# Minibinder design against a Streptomyces SRPBCC family protein

The target is an SRPBCC family protein from Streptomyces, possibly a single domain of it. Its site is a largely hydrophobic helical surface bordered by strands and loops.

Target sequence: MSSLIQHYKIECSPEKIWLLLEDGRRYLAAVMGSAPAQISAEWPQTGSTAHHGVTIGPVRSSALTVVRHSLAPRELRMEVRAGSLGTLGLDLDVRPWGDAALVTVQEYPLSPQGLYSFAQSLPLMLLLRGRHRGVLFEAEQSQLTRVQP

Starting binder, 73 residues: DKKEVILEAFKFILEEAADDDNRDVLEYFVRFFRKANPDNEEIKKAAESVKNGSGDLEEVVDTLLSLFKKILQ

The predicted pose of the binder on its target:
């Protein structure tokens, strides 16, 4: 019982959601609270990395995010190494649902099992849960705006 | 040192949830701690406060912070 799983129906195609993930500087700035200092040119291909910060209110930590698996436009599995805030897995799964997409965001601690390990990562997991919800629904609104022009 | 960073981050998340009346986040924490501490009367009281919507969310936050500090010890 150590993972957070959320499902979102987003009113745009899987390919358009994947474009959000491909814009790694913008994506990571939105979900982590600061733009990466360094990010792989091939982001988000498997093996890509990004060096960035994490901001939770007054708390700042440096982090390294590694893409462990990437299969466009469906699957992105990342490891976020956030120092004092722990190391967690962050998996996005994007499935077609008619003209929309079903996006599943799953987060889980990668540190040793136990209550401390889960508690260590929990603030970051909940921050990222809220940030992903916001980013995904803003992408939906942006898609509607862009379709008009 | 690590404990202080984690606690400060946790406090921020809880206080924002209480300020925004975001019972979804508070209920998640209550459920987590209730599983870890099923006989704890303070967490049972906190669960009722979040569910009823008229409880003192600051008291819920204080309870969750206290339990979280114990985990980090």
């Amino acid at each position: 019982m150590s993972s957070l799983i959320q499902h979102y129906k987003i009113e745009c195609s899987p390919e358009k959601i994947w474009l959000l993930l491909e814009d790694g500087r913008r994506y990571l700035a939105a979900v982590m609270g600061s733009a990466p200092a360094q990010i792989s040119a091939e982001w988000p291909q498997t093996g890509s990395t990004a060096h960035h910060g994490v901001t939770i209110g007054p708390v700042r930590s440096s982090a390294l995010t590694v893409v462990r698996h990437s299969l466009a436009p469906r699957e992105l599995r990342m490891e976020v190494r956030a120092g004092s805030l722990g190391t967690l897995g962050l998996d996005l799964d994007v499935r077609p649902w008619g003209d929309a997409a079903l996006v599943t965001v799953q987060e889980y601690p990668l540190s040793p099992q136990g209550l401390y390990s889960f508690a260590q990562s929990l603030p970051l997991m909940l921050l990222l849960r809220g940030r992903h919800r916001g980013v995904l629904f803003e992408a939906e609104q942006s898609q509607l705006t862009r379709v008009q022009p | 040192d690590k404990k202080e960073v984690i606690l400060e981050a946790f406090k921020f998340i809880l206080e924002e949830a209480a300020d925004d009346d975001n019972r979804d986040v508070l209920e998640y924490f209550v459920r987590f701690f209730r599983k870890a501490n099923p006989d704890n009367e303070e967490i049972k009281k906190a669960a009722e406060s979040v569910k009823n919507g008229s409880g003192d969310l600051e008291e819920v936050v204080d309870t969750l912070l206290s339990l979280f500090k114990k985990i980090l010890q």

The site's helical part spans target Leu115 to Arg129, flanked by Ile56 to Val59, Ser84, Leu85 and the N-terminus. All structures and binding effects here are computed, not measured. Each trial mutates the parent sequence, meaning the best binder so far.

## Trial 1

With threonine in place of Val5, phenylalanine in place of Ile6 and methionine in place of Phe68, predicted binding is looser than for the parent sequence. The original side chains meet target Ser84, Gln120 and Ala119, respectively. The mutant cannot be placed reliably, so contacts offer no explanation.

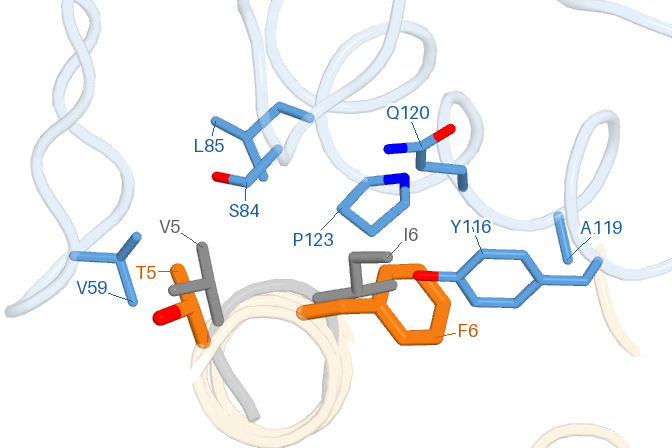
Binder positions 5 and 6 mutated to threonine and phenylalanine near target Ser84 and Gln120, with old side chains gray, new ones orange and target residues blue. These views use one predicted model apiece and draw its polar contacts as dashes; the text goes by what most predictions agree on, which may be fewer bonds.

## Trial 2

If valine is introduced in place of both Phe29 and Ile71, binding is predicted to improve greatly. Phe29 lies against target Leu122 and Leu126, whereas Val29 only grazes Leu126. Val71 keeps target Leu115 and adds Ala119. Binder Phe10 gains Leu122 and Phe68 gains Pro123, while Ile13 loses Pro123 and Tyr28 loses Leu122. Smaller side chains may let the helices settle better against the target. Both mutations carry forward.

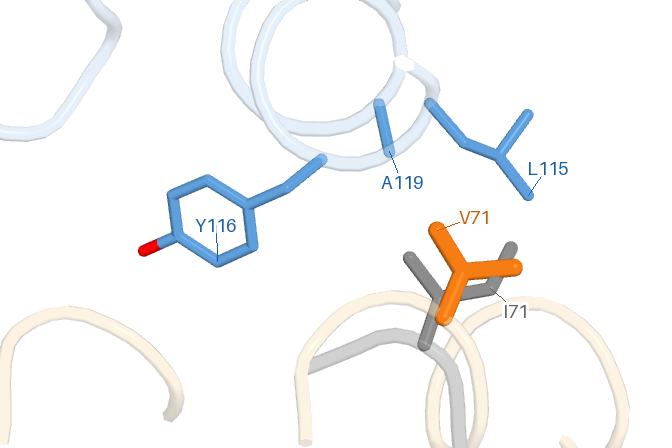
Valine in place of Ile71, near target Leu115, Tyr116 and Ala119.

## Trial 3

After methionine replaces Lys2 and threonine replaces Val5, the binder is expected to bind as before. Both positions touch target Ser84 before and after, suggesting that this edge tolerates modest changes in polarity. The parent sequence stays.

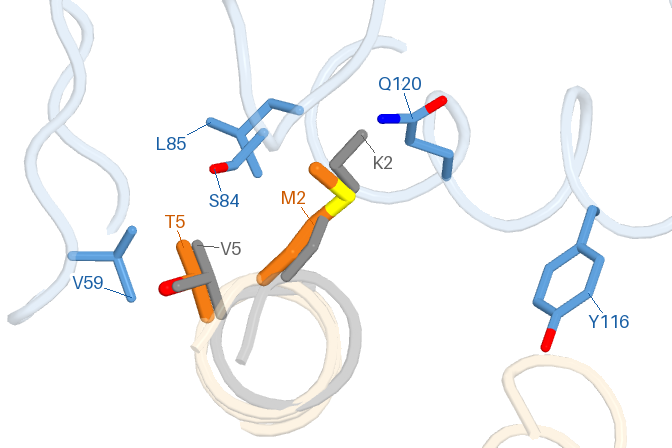
Methionine in place of Lys2 and threonine in place of Val5, near target Ser84 and Leu85.

## Trial 4

With isoleucine in place of Val5, tyrosine in place of Phe10 and aspartate in place of Asn37, predicted binding is on par with the parent sequence. Ile5 still meets target Ser84, and loop position 37 stays off the interface. Tyr10 retains target Leu122 and Pro123, adding packing and a backbone hydrogen bond at Ala119. Lost contacts, including binder Ala9 with target Val59, may offset this. Nothing carries forward.

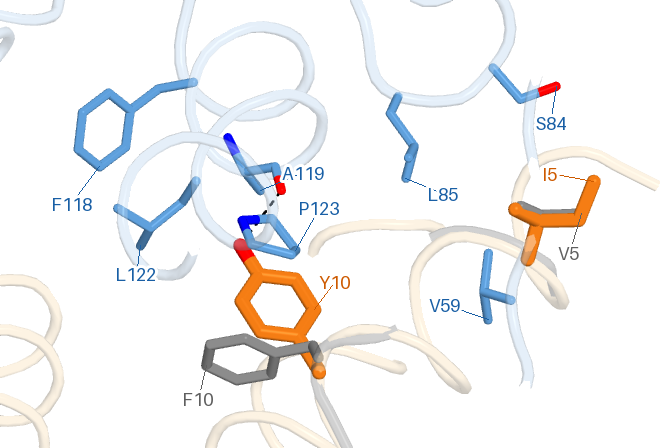
Tyrosine in place of Phe10 and isoleucine in place of Val5, with target Ser84, Ala119, Leu122 and Pro123.

## Trial 5

If leucine is introduced in place of Glu8, tryptophan in place of Ala9 and phenylalanine in place of Ile13, binding is predicted to weaken greatly. In the parent sequence, which stays, Ala9 nestles among target Ile56, Val59 and Pro123, with Glu8 and Ile13 on neighboring hydrophobic residues. Large rings may not fit here, but the mutant has no dependable modelled position to confirm that.

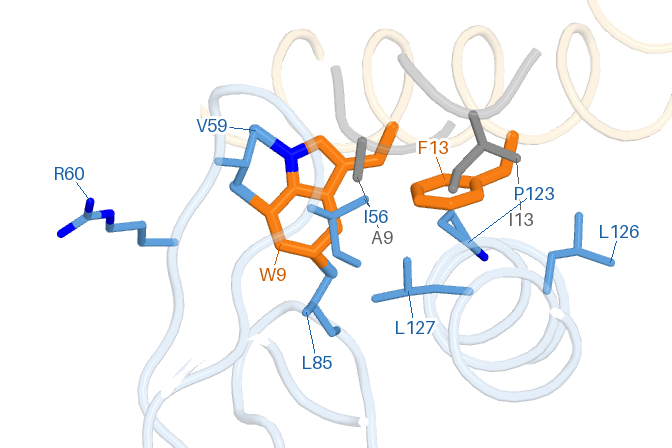
Tryptophan in place of Ala9 and phenylalanine in place of Ile13, near target Ile56, Val59, Pro123 and Leu127.

## Trial 6

After tyrosine replaces both Phe12 and Lys35 and methionine replaces Phe68, the binder is expected to bind tighter. Tyr12 covers target Ile56, Gly57 and Pro58, as phenylalanine does. Tyr35 reaches target Met1, a plausible partner for a ring, where Lys35 has no stable contact. Met68 keeps target Ala119 but releases Pro123. Binder Ile13 regains Pro123, and Tyr28 regains Leu122. All three mutations carry forward, their separate contributions unknown.

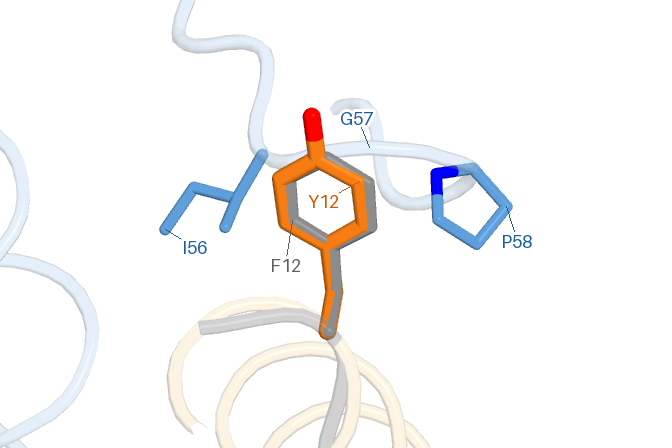
Tyrosine in place of Phe12, beside target Ile56, Gly57 and Pro58.

## Trial 7

With serine in place of Asp1, alanine in place of Glu8 and asparagine in place of Lys51, predicted binding roughly matches the parent sequence, which stays. Positions 1 and 51 make no lasting target contact either way. Glu8 rests on target Pro58 and Val59, while Ala8 only brushes Val59, so those contacts appear dispensable.

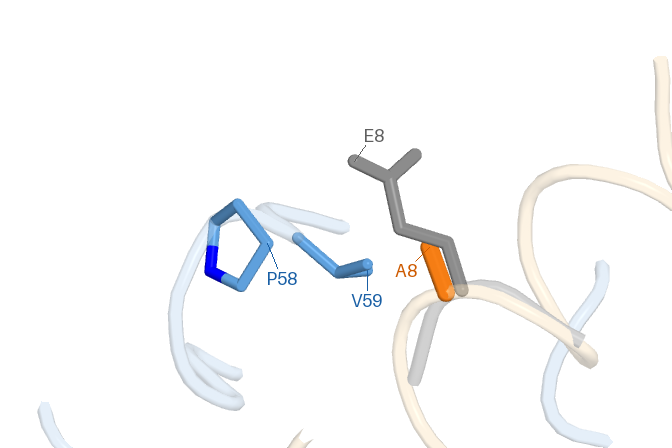
Alanine in place of Glu8, near target Pro58 and Val59.

## Trial 8

If phenylalanine is introduced in place of Lys2, lysine in place of Glu8 and isoleucine in place of Ala9, predicted binding weakens sharply. Phe2 adds target Tyr116 and Gln120, Lys8 only skims Pro58, and Ile9 keeps alanine's partners. However, binder Tyr12 loses target Ile56 and Pro58, and Val5 shifts from Ser84 to Val59. Branched bulk at position 9 may displace the first helix. The mutations are dropped.

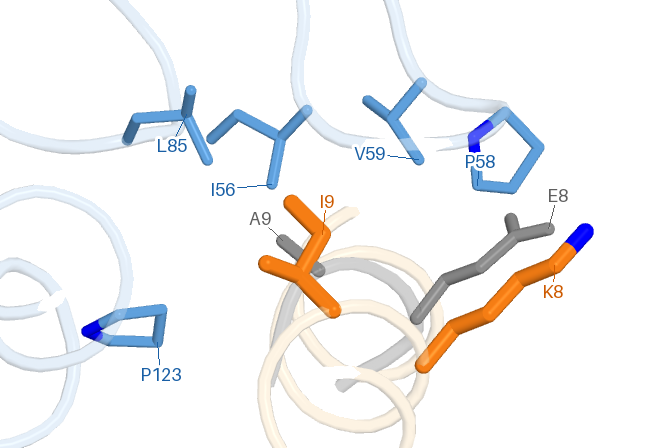
Isoleucine in place of Ala9 and lysine in place of Glu8, near target Ile56, Pro58, Val59 and Pro123.

## Trial 9

After tyrosine replaces Phe10 and phenylalanine replaces Glu58, the binder is expected to bind more loosely. Tyr10 again adds a hydrogen bond to the backbone of target Ala119, binder Arg31 gains target Met1, and binder position 58 stays clear of the target. These contacts do not explain the decline. The parent sequence stays.

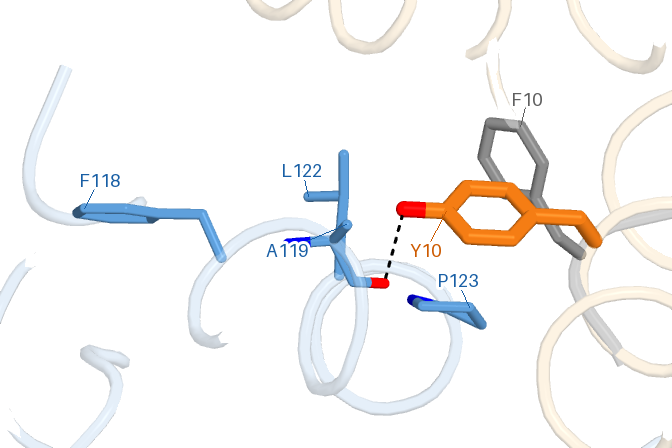
Tyrosine in place of Phe10, with target Phe118, Ala119, Leu122 and Pro123.

## Trial 10

With tryptophan in place of Phe32, phenylalanine in place of Tyr35 and valine in place of Leu72, predicted binding is looser than for the parent sequence. Trp32 retains target Leu115 and Phe118, and Val72 retains Tyr116, but Phe35 loses Met1. That loss may matter, as may the altered side-chain sizes. None is kept.

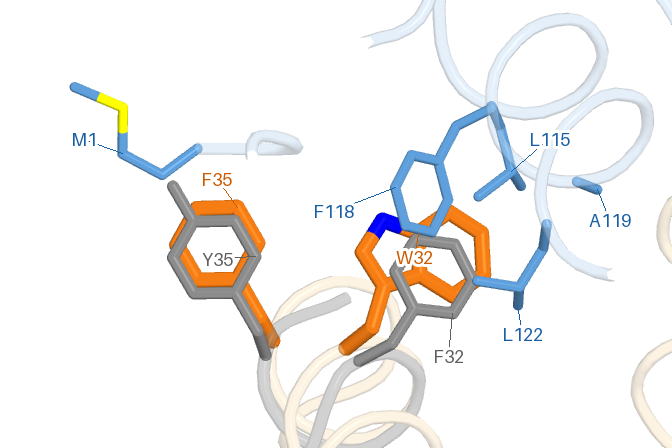
Tryptophan in place of Phe32 and phenylalanine in place of Tyr35, near target Met1, Leu115 and Phe118.

## Trial 11

If methionine is introduced in place of Ala9, glutamine in place of Asp24 and tyrosine in place of Val71, binding is predicted to weaken greatly. Met9 extends to target Leu85 and Leu127, Tyr71 adds Ala119, and position 24 remains marginal at Arg129. Meanwhile, binder Tyr28 loses target Phe118 and Leu122, and Glu8 loses Pro58. The larger side chains may gain partners at the expense of overall fit. The parent sequence stays.

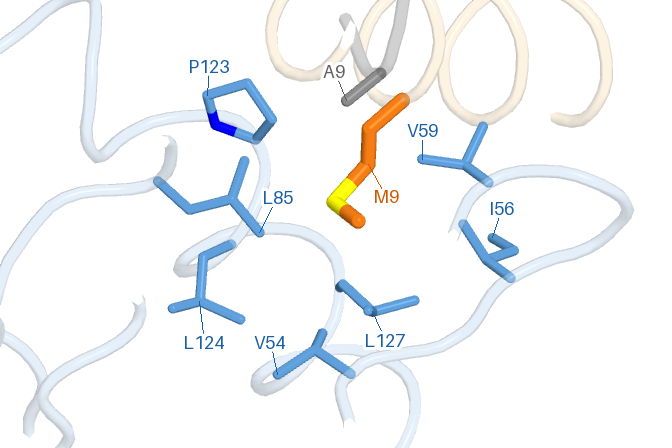
Methionine in place of Ala9, among target Ile56, Val59, Leu85, Pro123 and Leu127.

## Trial 12

After phenylalanine replaces Glu8, methionine replaces Ala9 and valine replaces Ile13, the binder is expected to bind far more loosely. Phe8 keeps glutamate's partners, and Met9 trades target Val59 for Leu85. Val13 holds target Leu126 but loses Ile56, Pro123 and Leu127. Crowding at position 9 and a gap at 13 could both contribute. The mutations are dropped.

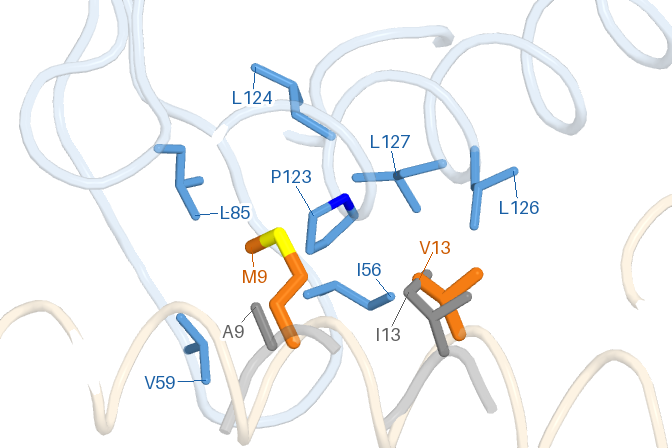
Methionine in place of Ala9 and valine in place of Ile13, near target Ile56, Leu85, Pro123 and Leu126.

## Trial 13

With tyrosine in place of Phe10 and aspartate in place of Gln73, predicted binding is looser than for the parent sequence, which stays. Position 73 has no steady partner before or after. Tyr10 meets target Leu122 and Pro123 as phenylalanine does, this time without a hydrogen bond. An unpaired hydroxyl could be costly on this nonpolar surface.

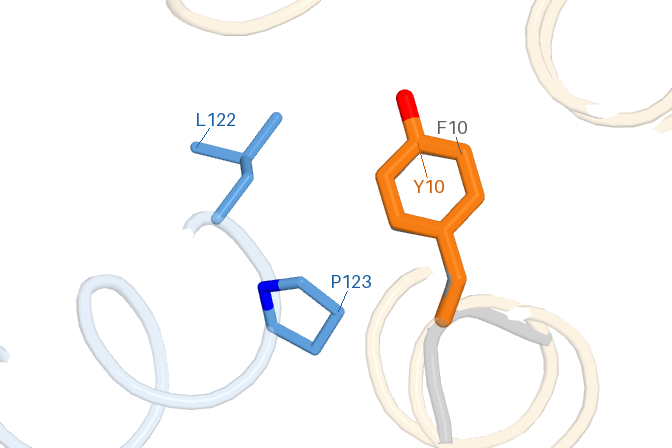
Tyrosine in place of Phe10, beside target Leu122 and Pro123.

## Trial 14

If tyrosine is introduced in place of Phe10 and asparagine in place of Asp56, binding is predicted to weaken. Binder loop position 56 remains off the interface. Tyr10 hydrogen-bonds to the backbone of target Ala119, but binder Ala9 loses target Val59, hinting at a shift of the first helix. Neither mutation is kept.

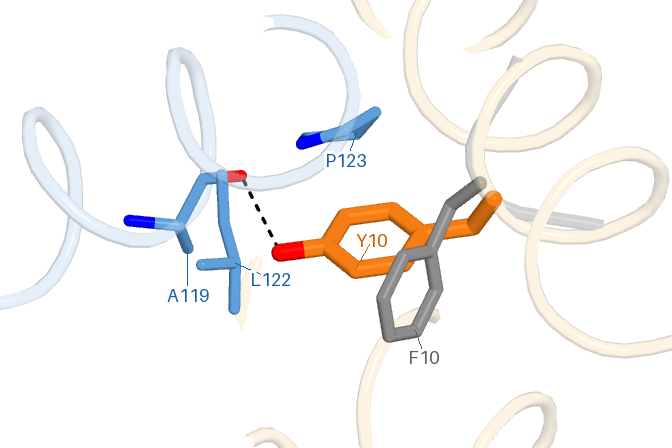
Tyrosine in place of Phe10, near target Ala119, Leu122 and Pro123.

## Trial 15

After arginine replaces Ile13, serine replaces Asp24 and glutamine replaces Phe32, the binder is expected to bind far more loosely. Arg13 keeps isoleucine's partners and hydrogen-bonds to the backbone of target Leu126. Ser24 bonds to target Arg129, and Gln32 bonds to Ser2 but loses Leu115. The new bonds probably cannot repay putting charged and polar groups on hydrophobic patches. The parent sequence stays.

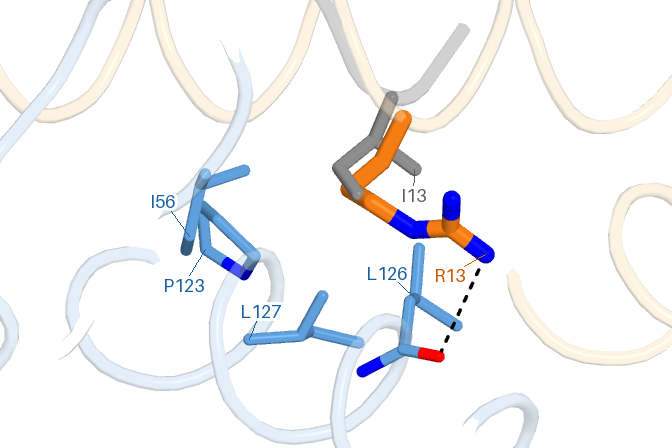
Arginine in place of Ile13, among target Ile56, Pro123, Leu126 and Leu127.

## Trial 16

With tyrosine in place of Phe10 and arginine in place of Lys11, predicted binding is looser than for the parent sequence, which stays. Position 11 makes no stable target contact. Tyr10 bonds to the backbone of target Ala119, and binder Ala9 again loses target Val59. No variant with Tyr10 improves the prediction, suggesting that its hydroxyl earns no more than it costs, although it is never tried alone.

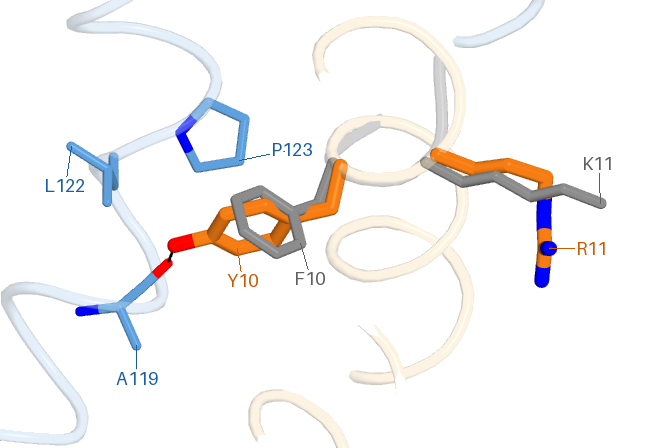
Tyrosine in place of Phe10 and arginine in place of Lys11, with target Ala119, Leu122 and Pro123.

## The best design

The best design comes from trial 6, with predicted binding far stronger than at the start and a confidently modelled interface. It carries Tyr12, Val29, Tyr35, Met68 and Val71.

Final sequence: DKKEVILEAFKYILEEAADDDNRDVLEYVVRFFRYANPDNEEIKKAAESVKNGSGDLEEVVDTLLSLMKKVLQ

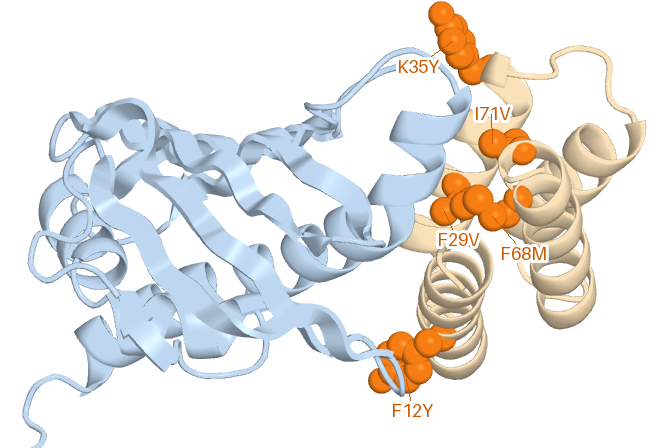
The final complex, with the target pale blue, the binder pale orange and side chains that differ from the start as orange spheres.

## What the target wants

The predictions favor closely fitted hydrophobic side chains, though grouped mutations make each preference an inference. On the binder's first helix, they favor small Ala9 among target Ile56, Val59 and Pro123, and Phe10 against Leu122 and Pro123. Position 12 suits an aromatic ring over target Ile56 to Pro58, and Ile13 spans Ile56, Pro123, Leu126 and Leu127.

On the second helix, binder Tyr28 and Phe32 cover target Leu4, Leu115, Phe118 and Leu122, while Tyr35 reaches Met1. Compact valines are favored as a pair at binder positions 29 and 71. Binder Met68 and Leu72 meet target Ala119 and Tyr116, and positions 2, 5 and 8 tolerate some variation.

The predictions argue against enlarging Ala9, resizing Ile13, putting tyrosine at position 10 or introducing polar groups at 13 and 32. Extra contacts and hydrogen bonds do not by themselves improve predicted binding.